The target was putative cystatin-9-like 2 from Hystricomorpha.

Target sequence: MARPPGKRALIWAALLLLWGNQLLGTGDWYLQQDQEDDQREVGLYFPPTMEFVQHTFNQEHKDDEYAYRVERILNVRREQTEDMVFFMTLQLRRTKCKKFQDDLDNCPFQESLRPSNIITCAFSVSTLPWTTEFHLLKKNCSEGPS

Starting minibinder sequence: MSKEKYRRRKYLRRLRRLRRKLDKKLKKEKDPKIKFDARLYKKLVKQVMKMPDEVDLDFMEKLIKAIEKFLAKQ

Predicted structure:
Amino acid sequence: MARPPGKRALIWAALLLLWGNQLLGTGDWYLQQDQEDDQREVGLYFPPTMEFVQHTFNQEHKDDEYAYRVERILNVRREQTEDMVFFMTLQLRRTKCKKFQDDLDNCPFQESLRPSNIITCAFSVSTLPWTTEFHLLKKNCSEGPS
Amino acid sequence: MSKEKYRRRKYLRRLRRLRRKLDKKLKKEKDPKIKFDARLYKKLVKQVMKMPDEVDLDFMEKLIKAIEKFLAKQ
């Protein structure tokens, strides 16, 4: 009962193949634009987002009088939904400075390599562009390097 | 100099002035929430200054207006 395809079916199949090849080129262009936009948005918003996360960690980590500072950024991912959302895994290391001193950026780390001086946390944070509104969505921390 | 280049230089100069005002606010302010917001605005300005040719002029204008509004409320 199956009939071989006629001339018109072969012509339509050939046209569809040609259109498919042309559409692949346009897809590459959109992917390149999305990567450039993502790098720009990360460059603009990740540093203030990371400062928010560090500050919030020190507010919530009440058991220690010393401040923690980000030593390593293990990964960063950004998603655009209704808000801009960052996912990051950070290693925070205990410093020699008490919490909420004004110059934490220049505060040296404690030199001991004890695992208790390093806390690895995964954070999820939403933010609104050109504002200072940040919302911590999720925090999971474990003692020691990842 | 094109109109876009002139606007960009004007906005960058304004952002540098606002950064200095944010620095002064940080030294005087005692309210932790206001201090933290000022620090975050200063960080945003810092990121713009690192990529001055890559940031949209409309974003820079919105950022300038947001910082000016923040400082005027104080």
């Amino acid at each position: 009962m199956a009939r071989p395809p006629g001339k018109r079916a072969l012509i339509w199949a050939a046209l569809l193949l040609l259109w498919g090849n042309q559409l692949l080129g346009t897809g590459d262009w959109y992917l390149q634009q999305d990567q450039e936009d993502d790098q720009r948005e990360v460059g603009l918003y990740f540093p203030p987002t990371m400062e928010f996360v560090q500050h919030t960690f020190n507010q919530e980590h009440k058991d220690d009088e010393y401040a923690y500072r980000v030593e390593r950024i293990l990964n960063v991912r950004r998603e655009q939904t209704e808000d801009m959302v960052f996912f990051m895994t950070l290693q925070l290391r205990r410093t020699k400075c008490k919490k909420f001193q004004d110059d934490l950026d220049n505060c040296p780390f404690q030199e001991s390599l004890r695992p208790s001086n390093i806390i690895t946390c995964a954070f999820s944070v939403s933010t609104l562009p050109w504002t200072t509104e940040f919302h911590l969505l999720k925090k999971n921390c474990s003692e020691g390097p990842s | 100099m094109s109109k876009e280049k002139y606007r960009r230089r004007k906005y960058l100069r304004r952002l540098r002035r606002l950064r200095r005002k944010l620095d002064k606010k940080l030294k005087k302010e005692k309210d932790p929430k206001i201090k933290f917001d000022a620090r975050l605005y200063k960080k945003l300005v810092k990121q713009v200054m690192k990529m001055p040719d890559e940031v949209d002029l409309d974003f820079m204008e919105k950022l300038i207006k947001a910082i000016e509004k923040f400082l005027a409320k104080q």

All structures and changes in binding described here were computed, and none was measured.

The first step, Lys35Asn + Leu44Val, weakened the modelled interaction. The binder's Lys35 had formed a salt bridge with target Asp102, whereas neutral Asn found no lasting partner. Further along the binder's second helix, Leu44 had reached target Tyr45 and Pro48, but the shorter Val reached only Pro48. Either loss could have been responsible.

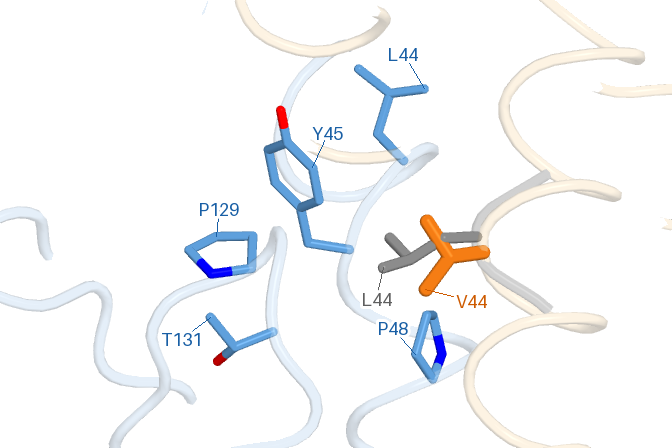
Leu44Val near target Tyr45 and Pro48, with the old side chain in gray, the new one in orange and target residues in blue. Throughout, dashed lines are the polar contacts of just the one model drawn; the discussion ignores those that don't recur across predictions.

With Leu40Thr + Glu54Pro, the starting design was predicted to bind more weakly. Leu40, also in the second helix, had spanned target Pro48, Glu51, Thr132 and Phe134. The smaller, more polar Thr kept only the last two, probably leaving this patch underfilled. In the following loop, Pro54 grazed target Arg40 much as Glu had.

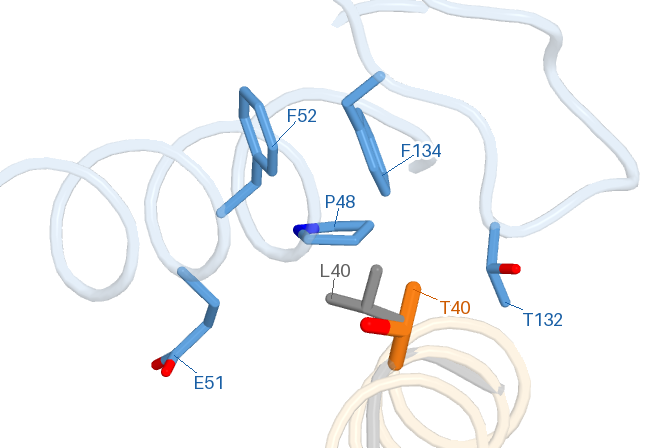
Leu40Thr with target Pro48, Glu51, Thr132 and Phe134.

Leu40Arg + Val55Ile + Ala66Lys made the modelled interaction far weaker. The binder could not be placed reliably, so its new contacts were unknown. Val55 and Ala66 had only brushed target Leu44 and Trp130, respectively. A charged Arg in the partly hydrophobic site of Leu40 was a plausible cause, though it was not tested alone.

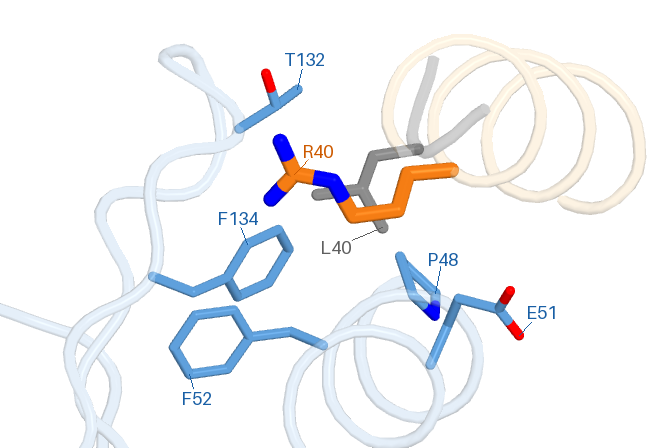
Leu40Arg with target Pro48, Glu51, Phe52, Thr132 and Phe134.

Predicted binding was also far weaker after Gln47Met + Asp56Glu. The binder's Gln47 had rested against target Leu44 and Pro47, while Asp56, in the loop, had no consistent partner. Met removed a polar amide from the interface, but no trustworthy complex emerged to show whether that mattered.

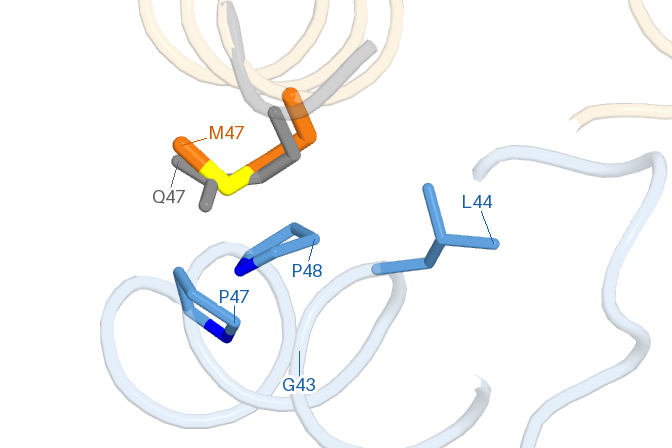
Gln47Met with target Gly43, Leu44, Pro47 and Pro48.

The next step, Met51Asn + Glu54Pro, gave a weaker modelled interaction. The binder's Met51 had covered target Gly43 and Leu44, a surface likely to suit a flexible hydrophobic chain better than a short amide. Pro54 may also have constrained the loop. The variant's position on the target was uncertain, so neither idea could be checked.

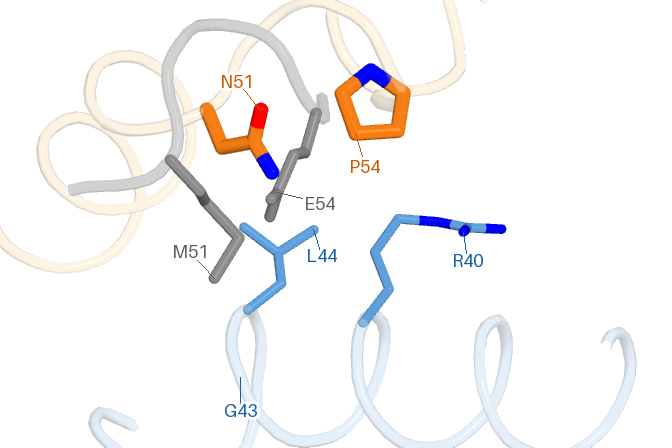
Met51Asn + Glu54Pro with target Arg40, Gly43 and Leu44.

Gln47Met + Glu54Leu was predicted to bind far more weakly, again without a dependable binding geometry. Glu54 had made only a glancing contact with target Arg40. Two large losses now shared Met47, which suggested that Gln was better suited beside target Leu44 and Pro47, although each loss involved a second replacement.

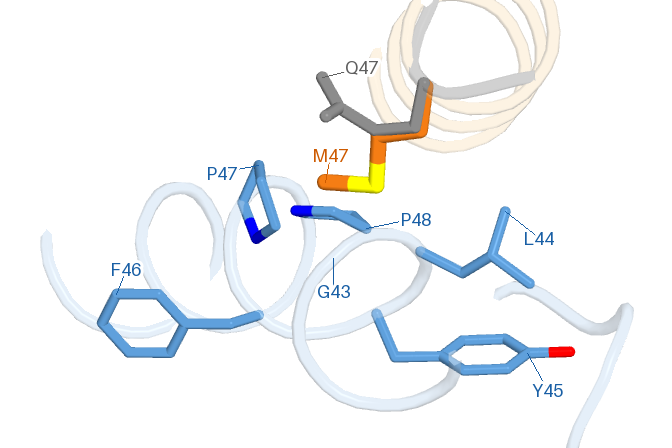
Gln47Met, laid onto the earlier design's pose, with target Gly43, Leu44, Pro47 and Pro48.

After Phe36His + Gln74Asn, the modelled interaction got weaker. In the binder's second helix, Phe36 had lain against target Glu51, Phe52 and His55. The smaller His ring kept Phe52 and His55 but lost Glu51. The terminal residue 74 stayed clear of the target in both forms, so the lost contact offered a possible explanation, though only a tentative one.

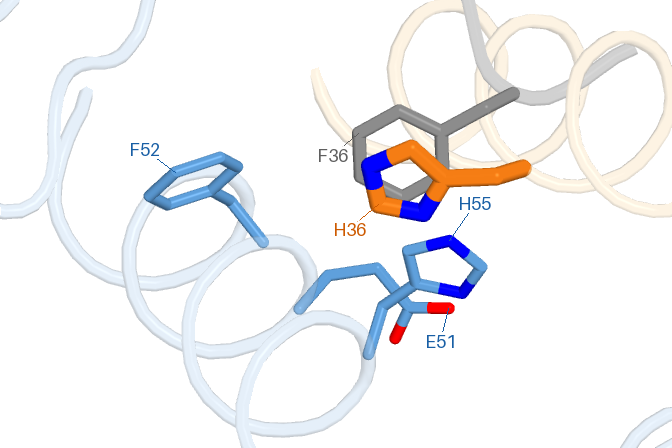
Phe36His with target Glu51, Phe52 and His55.

Asp56Pro + Lys62Glu likewise led to weaker predicted binding. In the binder's third helix, Glu62 leaned on target Trp130 as Lys had, and residue 56 still had no partner. The binder's Met51 lost touch with target Gly43. A stiffer loop or a negative charge beside the aromatic ring may have been unfavorable, but the contacts explained little.

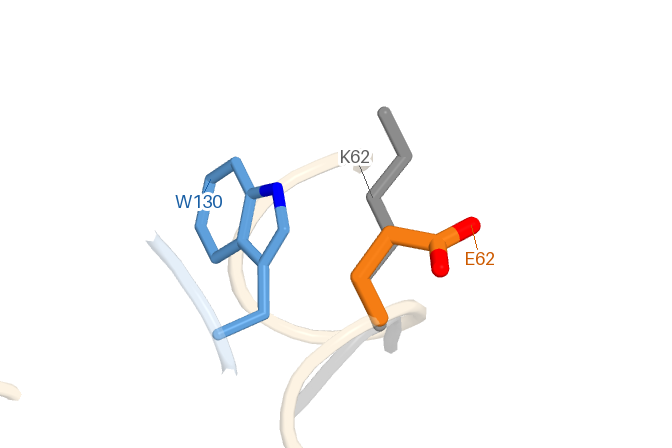
Lys62Glu beside target Trp130.

The variant carrying Lys43Glu + Gln47Ala was predicted to bind far more weakly and could not be positioned with confidence. The binder's Lys43 had lain along target Pro47 and Pro48 and formed a salt bridge with target Glu51. Reversing its charge probably turned attraction into repulsion, while Ala47 offered little to cover target Leu44 and Pro47.

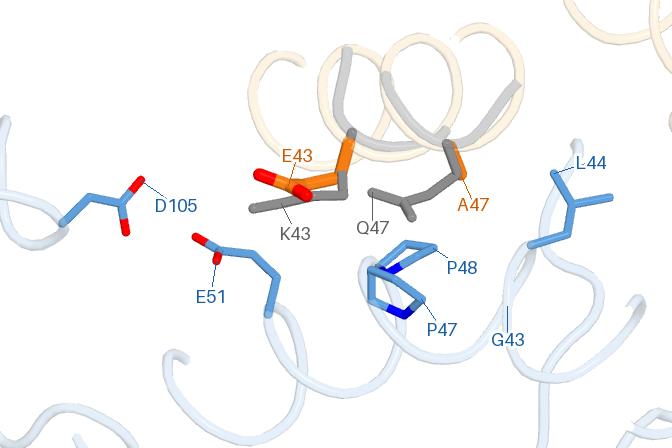
Lys43Glu + Gln47Ala with target Leu44, Pro47, Pro48, Glu51 and Asp105.

Arg39Met + Lys43Arg weakened the modelled interaction. Met39 still touched target Glu51 but could not form the salt bridge that Arg had. Arg43 paired with target Glu51 and Asp105, yet gave up Lys's contacts with Pro47 and Pro48 and came near the target's positively charged Arg8. Those costs apparently outweighed the extra salt bridge.

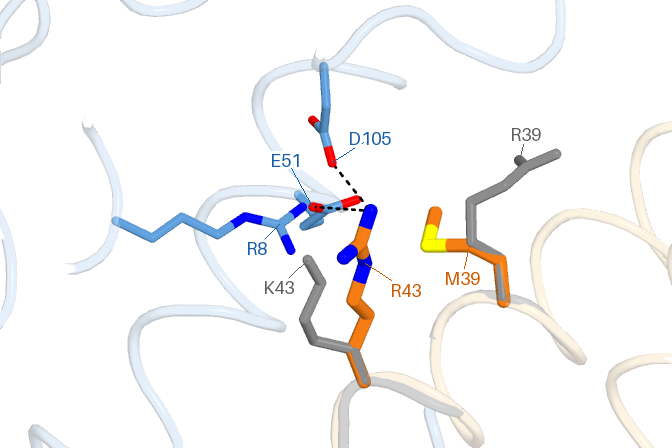
Arg39Met + Lys43Arg, with the old binder laid onto the new pose, near target Arg8, Glu51 and Asp105.

With Asp37His + Leu44Tyr, the modelled interaction got far stronger. His37 kept Asp's hydrogen bond to target Thr132 and also nestled against that residue. Tyr44 retained Leu's contacts with target Tyr45 and Pro48, extended to Trp130 and Thr131, and hydrogen-bonded to the Thr131 backbone. Together with the earlier Val variant, this suggested room for a large ring with a polar tip, though His37 may have shared the credit. Both replacements were carried forward in the best design so far.

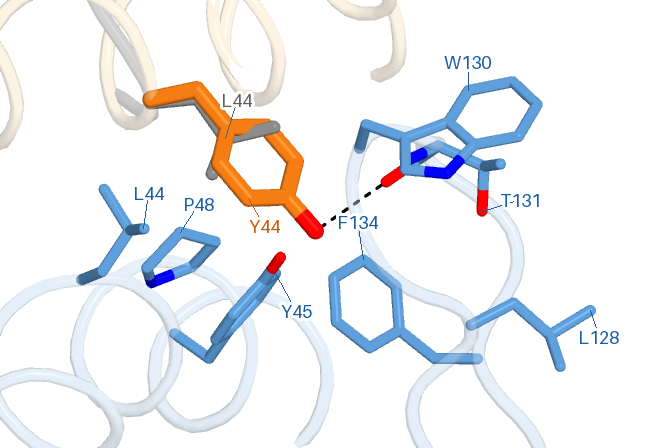
Leu44Tyr with target Tyr45, Pro48, Trp130 and Thr131.

Against that design, Tyr41Glu + Lys43Ala was predicted to bind more weakly. Glu41 still met target Thr132, but Ala43 kept only Pro48, losing Pro47 and the salt bridge to Glu51. The binder's Leu40 and Tyr44 each shed a contact too. A new salt bridge between binder Arg39 and target Asp105 was evidently not enough to compensate.

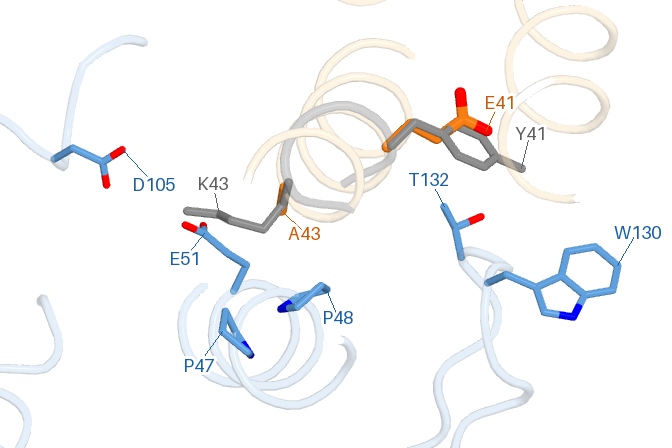
Tyr41Glu + Lys43Ala with target Pro47, Pro48, Glu51 and Thr132.

Pro32Glu + Phe36His + Glu54Gln strengthened the modelled interaction. Pro32 had made no regular contact, whereas the longer Glu reached target His55 and Phe100. Gln54 settled against target Arg40 and formed a backbone hydrogen bond with it. His36 touched target Phe52 and His55, just as Phe did in this background. Having now appeared in both a loss and a gain, His36 could not be called helpful in itself, and the new contacts at either end of the interface were the likelier explanation. All three replacements joined the best design so far.

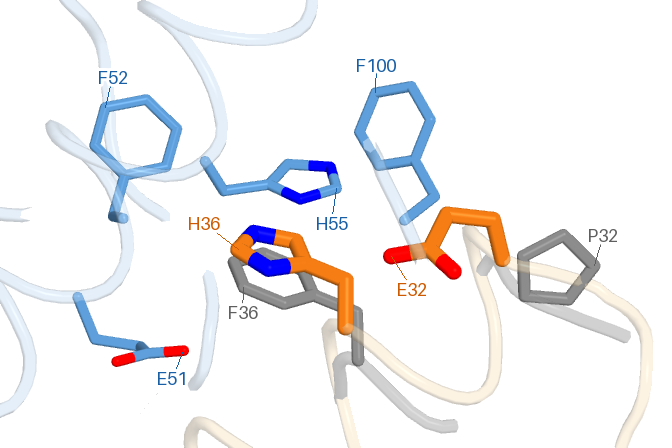
Pro32Glu + Phe36His with target Phe52, His55 and Phe100.

Lys5Arg + Leu63Asn left predicted binding far weaker. Residue 5, in the binder's first helix, stayed away from the target, and Asn63 actually made more contact with target Trp130 than Leu had. Elsewhere, binder Lys35 lost target Asp102, Met51 shifted from target Arg40 to Gly43, and Phe59 lost target Leu44. Removing a hydrophobic Leu may have unsettled the third helix, but the contacts did not establish this.

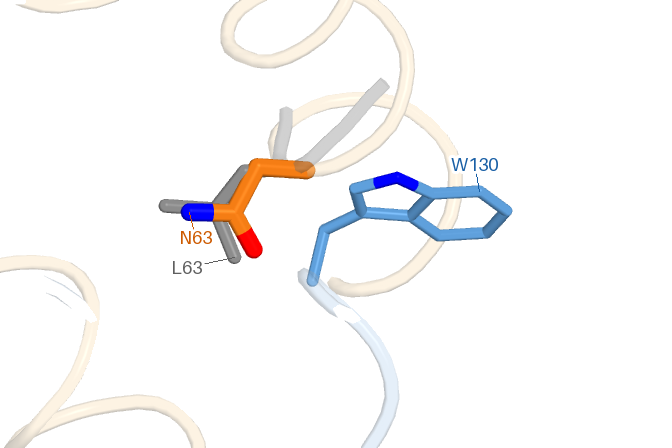
Leu63Asn beside target Trp130.

Lys35Arg + Gln54Leu left the modelled interaction essentially unchanged and was not kept. Arg35 preserved the salt bridge to target Asp102. Leu54 stayed against target Arg40 without the backbone hydrogen bond, while binder Glu32 exchanged its packing against target His55 for a hydrogen bond. This tolerance of Leu54 added to the suspicion that Met47 had caused the earlier loss they shared.

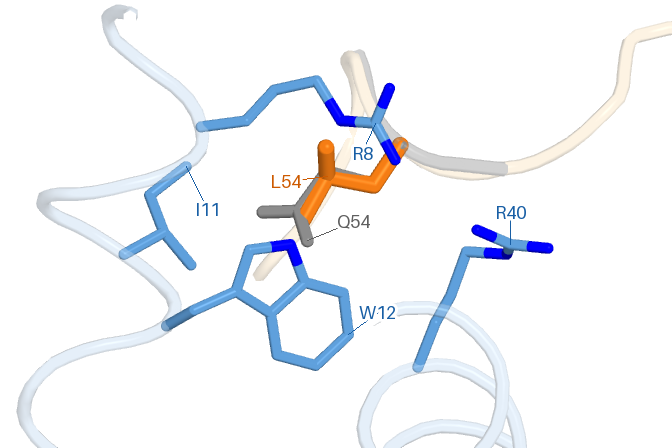
Gln54Leu with target Arg40, Arg8, Ile11 and Trp12.

With Phe59Glu + Ala66Ser, both in the third helix, the binder was predicted to bind more tightly. Phe59 had lain against target Leu44, Tyr45 and Trp130. Glu kept Trp130, formed a salt bridge with Arg40 and hydrogen-bonded to Tyr45, so a seemingly hydrophobic site also offered polar partners. Ser66 only skimmed target Trp130 and Thr131. Meanwhile, binder Tyr44 left target Tyr45 and gained a hydrogen bond to the Trp130 backbone, and binder Val48 came against Trp130. This pair was carried forward in the best design so far.

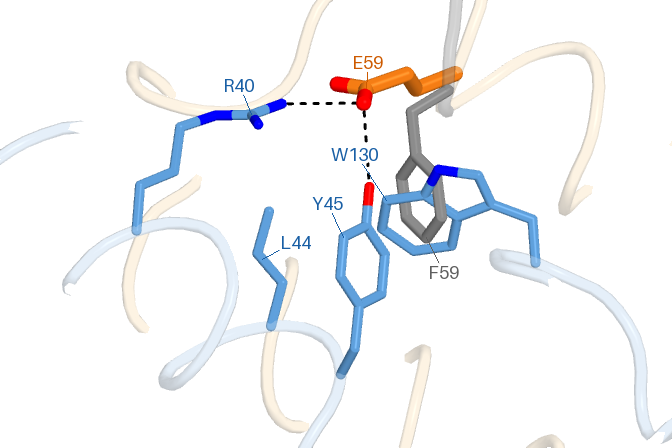
Phe59Glu with target Arg40, Leu44, Tyr45 and Trp130.

Glu32Ser + Glu59Met made the modelled interaction weaker. The short Ser32 lost target Phe100 and scarcely reached His55. Met59 kept target Trp130 but lost the salt bridge to Arg40 and the hydrogen bond to Tyr45, and binder Gln54 also lost its hydrogen bond to Arg40. The result supported the value of the two glutamates without separating their effects.

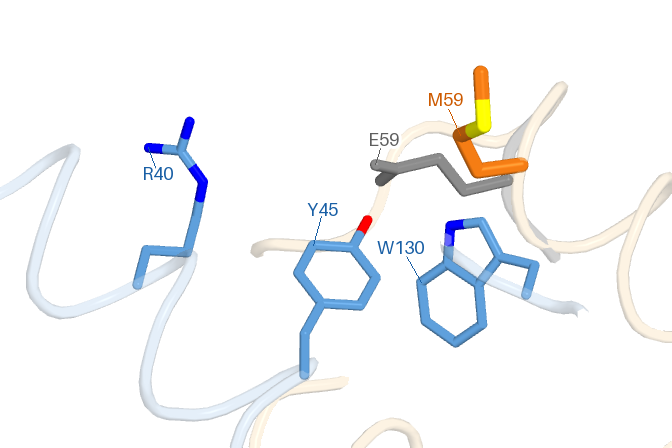
Glu59Met with target Arg40, Tyr45 and Trp130.

The best design overall therefore carried Pro32Glu + Phe36His + Asp37His + Leu44Tyr + Glu54Gln + Phe59Glu + Ala66Ser. It was predicted to bind far more tightly than the starting design, with a confidently modelled interface.

Final sequence: MSKEKYRRRKYLRRLRRLRRKLDKKLKKEKDEKIKHHARLYKKYVKQVMKMPDQVDLDEMEKLIKSIEKFLAKQ

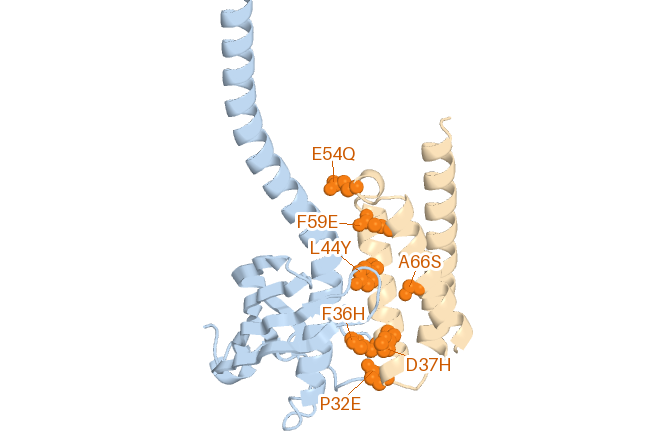
The final complex, with the target in pale blue, the binder in pale orange and the side chains that differ from the start as orange spheres.

Against this target, the predictions favored a binder whose second helix carried the center of the interface. They pointed to a hydrophobic Leu40 against target Phe52 and Phe134, a large Tyr44 that covered target Pro48 and hydrogen-bonded to the backbone of Trp130 and Thr131, and His37 at target Thr132. A positive Lys43 suited the target's acidic Glu51 and Asp105, while Gln47 combined contact with target Leu44 and Pro47 with a hydrogen bond to the Gly43 backbone. Around this center, the favored design placed a long Glu32 at target His55 and Phe100, a ring at position 36, a hydrophobic Met51 over target Gly43 and Leu44, and an acidic Glu59 between target Arg40 and Tyr45.

The predictions disfavored variants that shortened binder residues 40 or 44, put a charge at 40, removed the positive charge at 39 or 43, replaced Gln47, made 51 or 63 polar, or introduced Pro into the loop at 54 or 56. Because replacements were always tested in groups, these preferences remained inferences about the individual positions.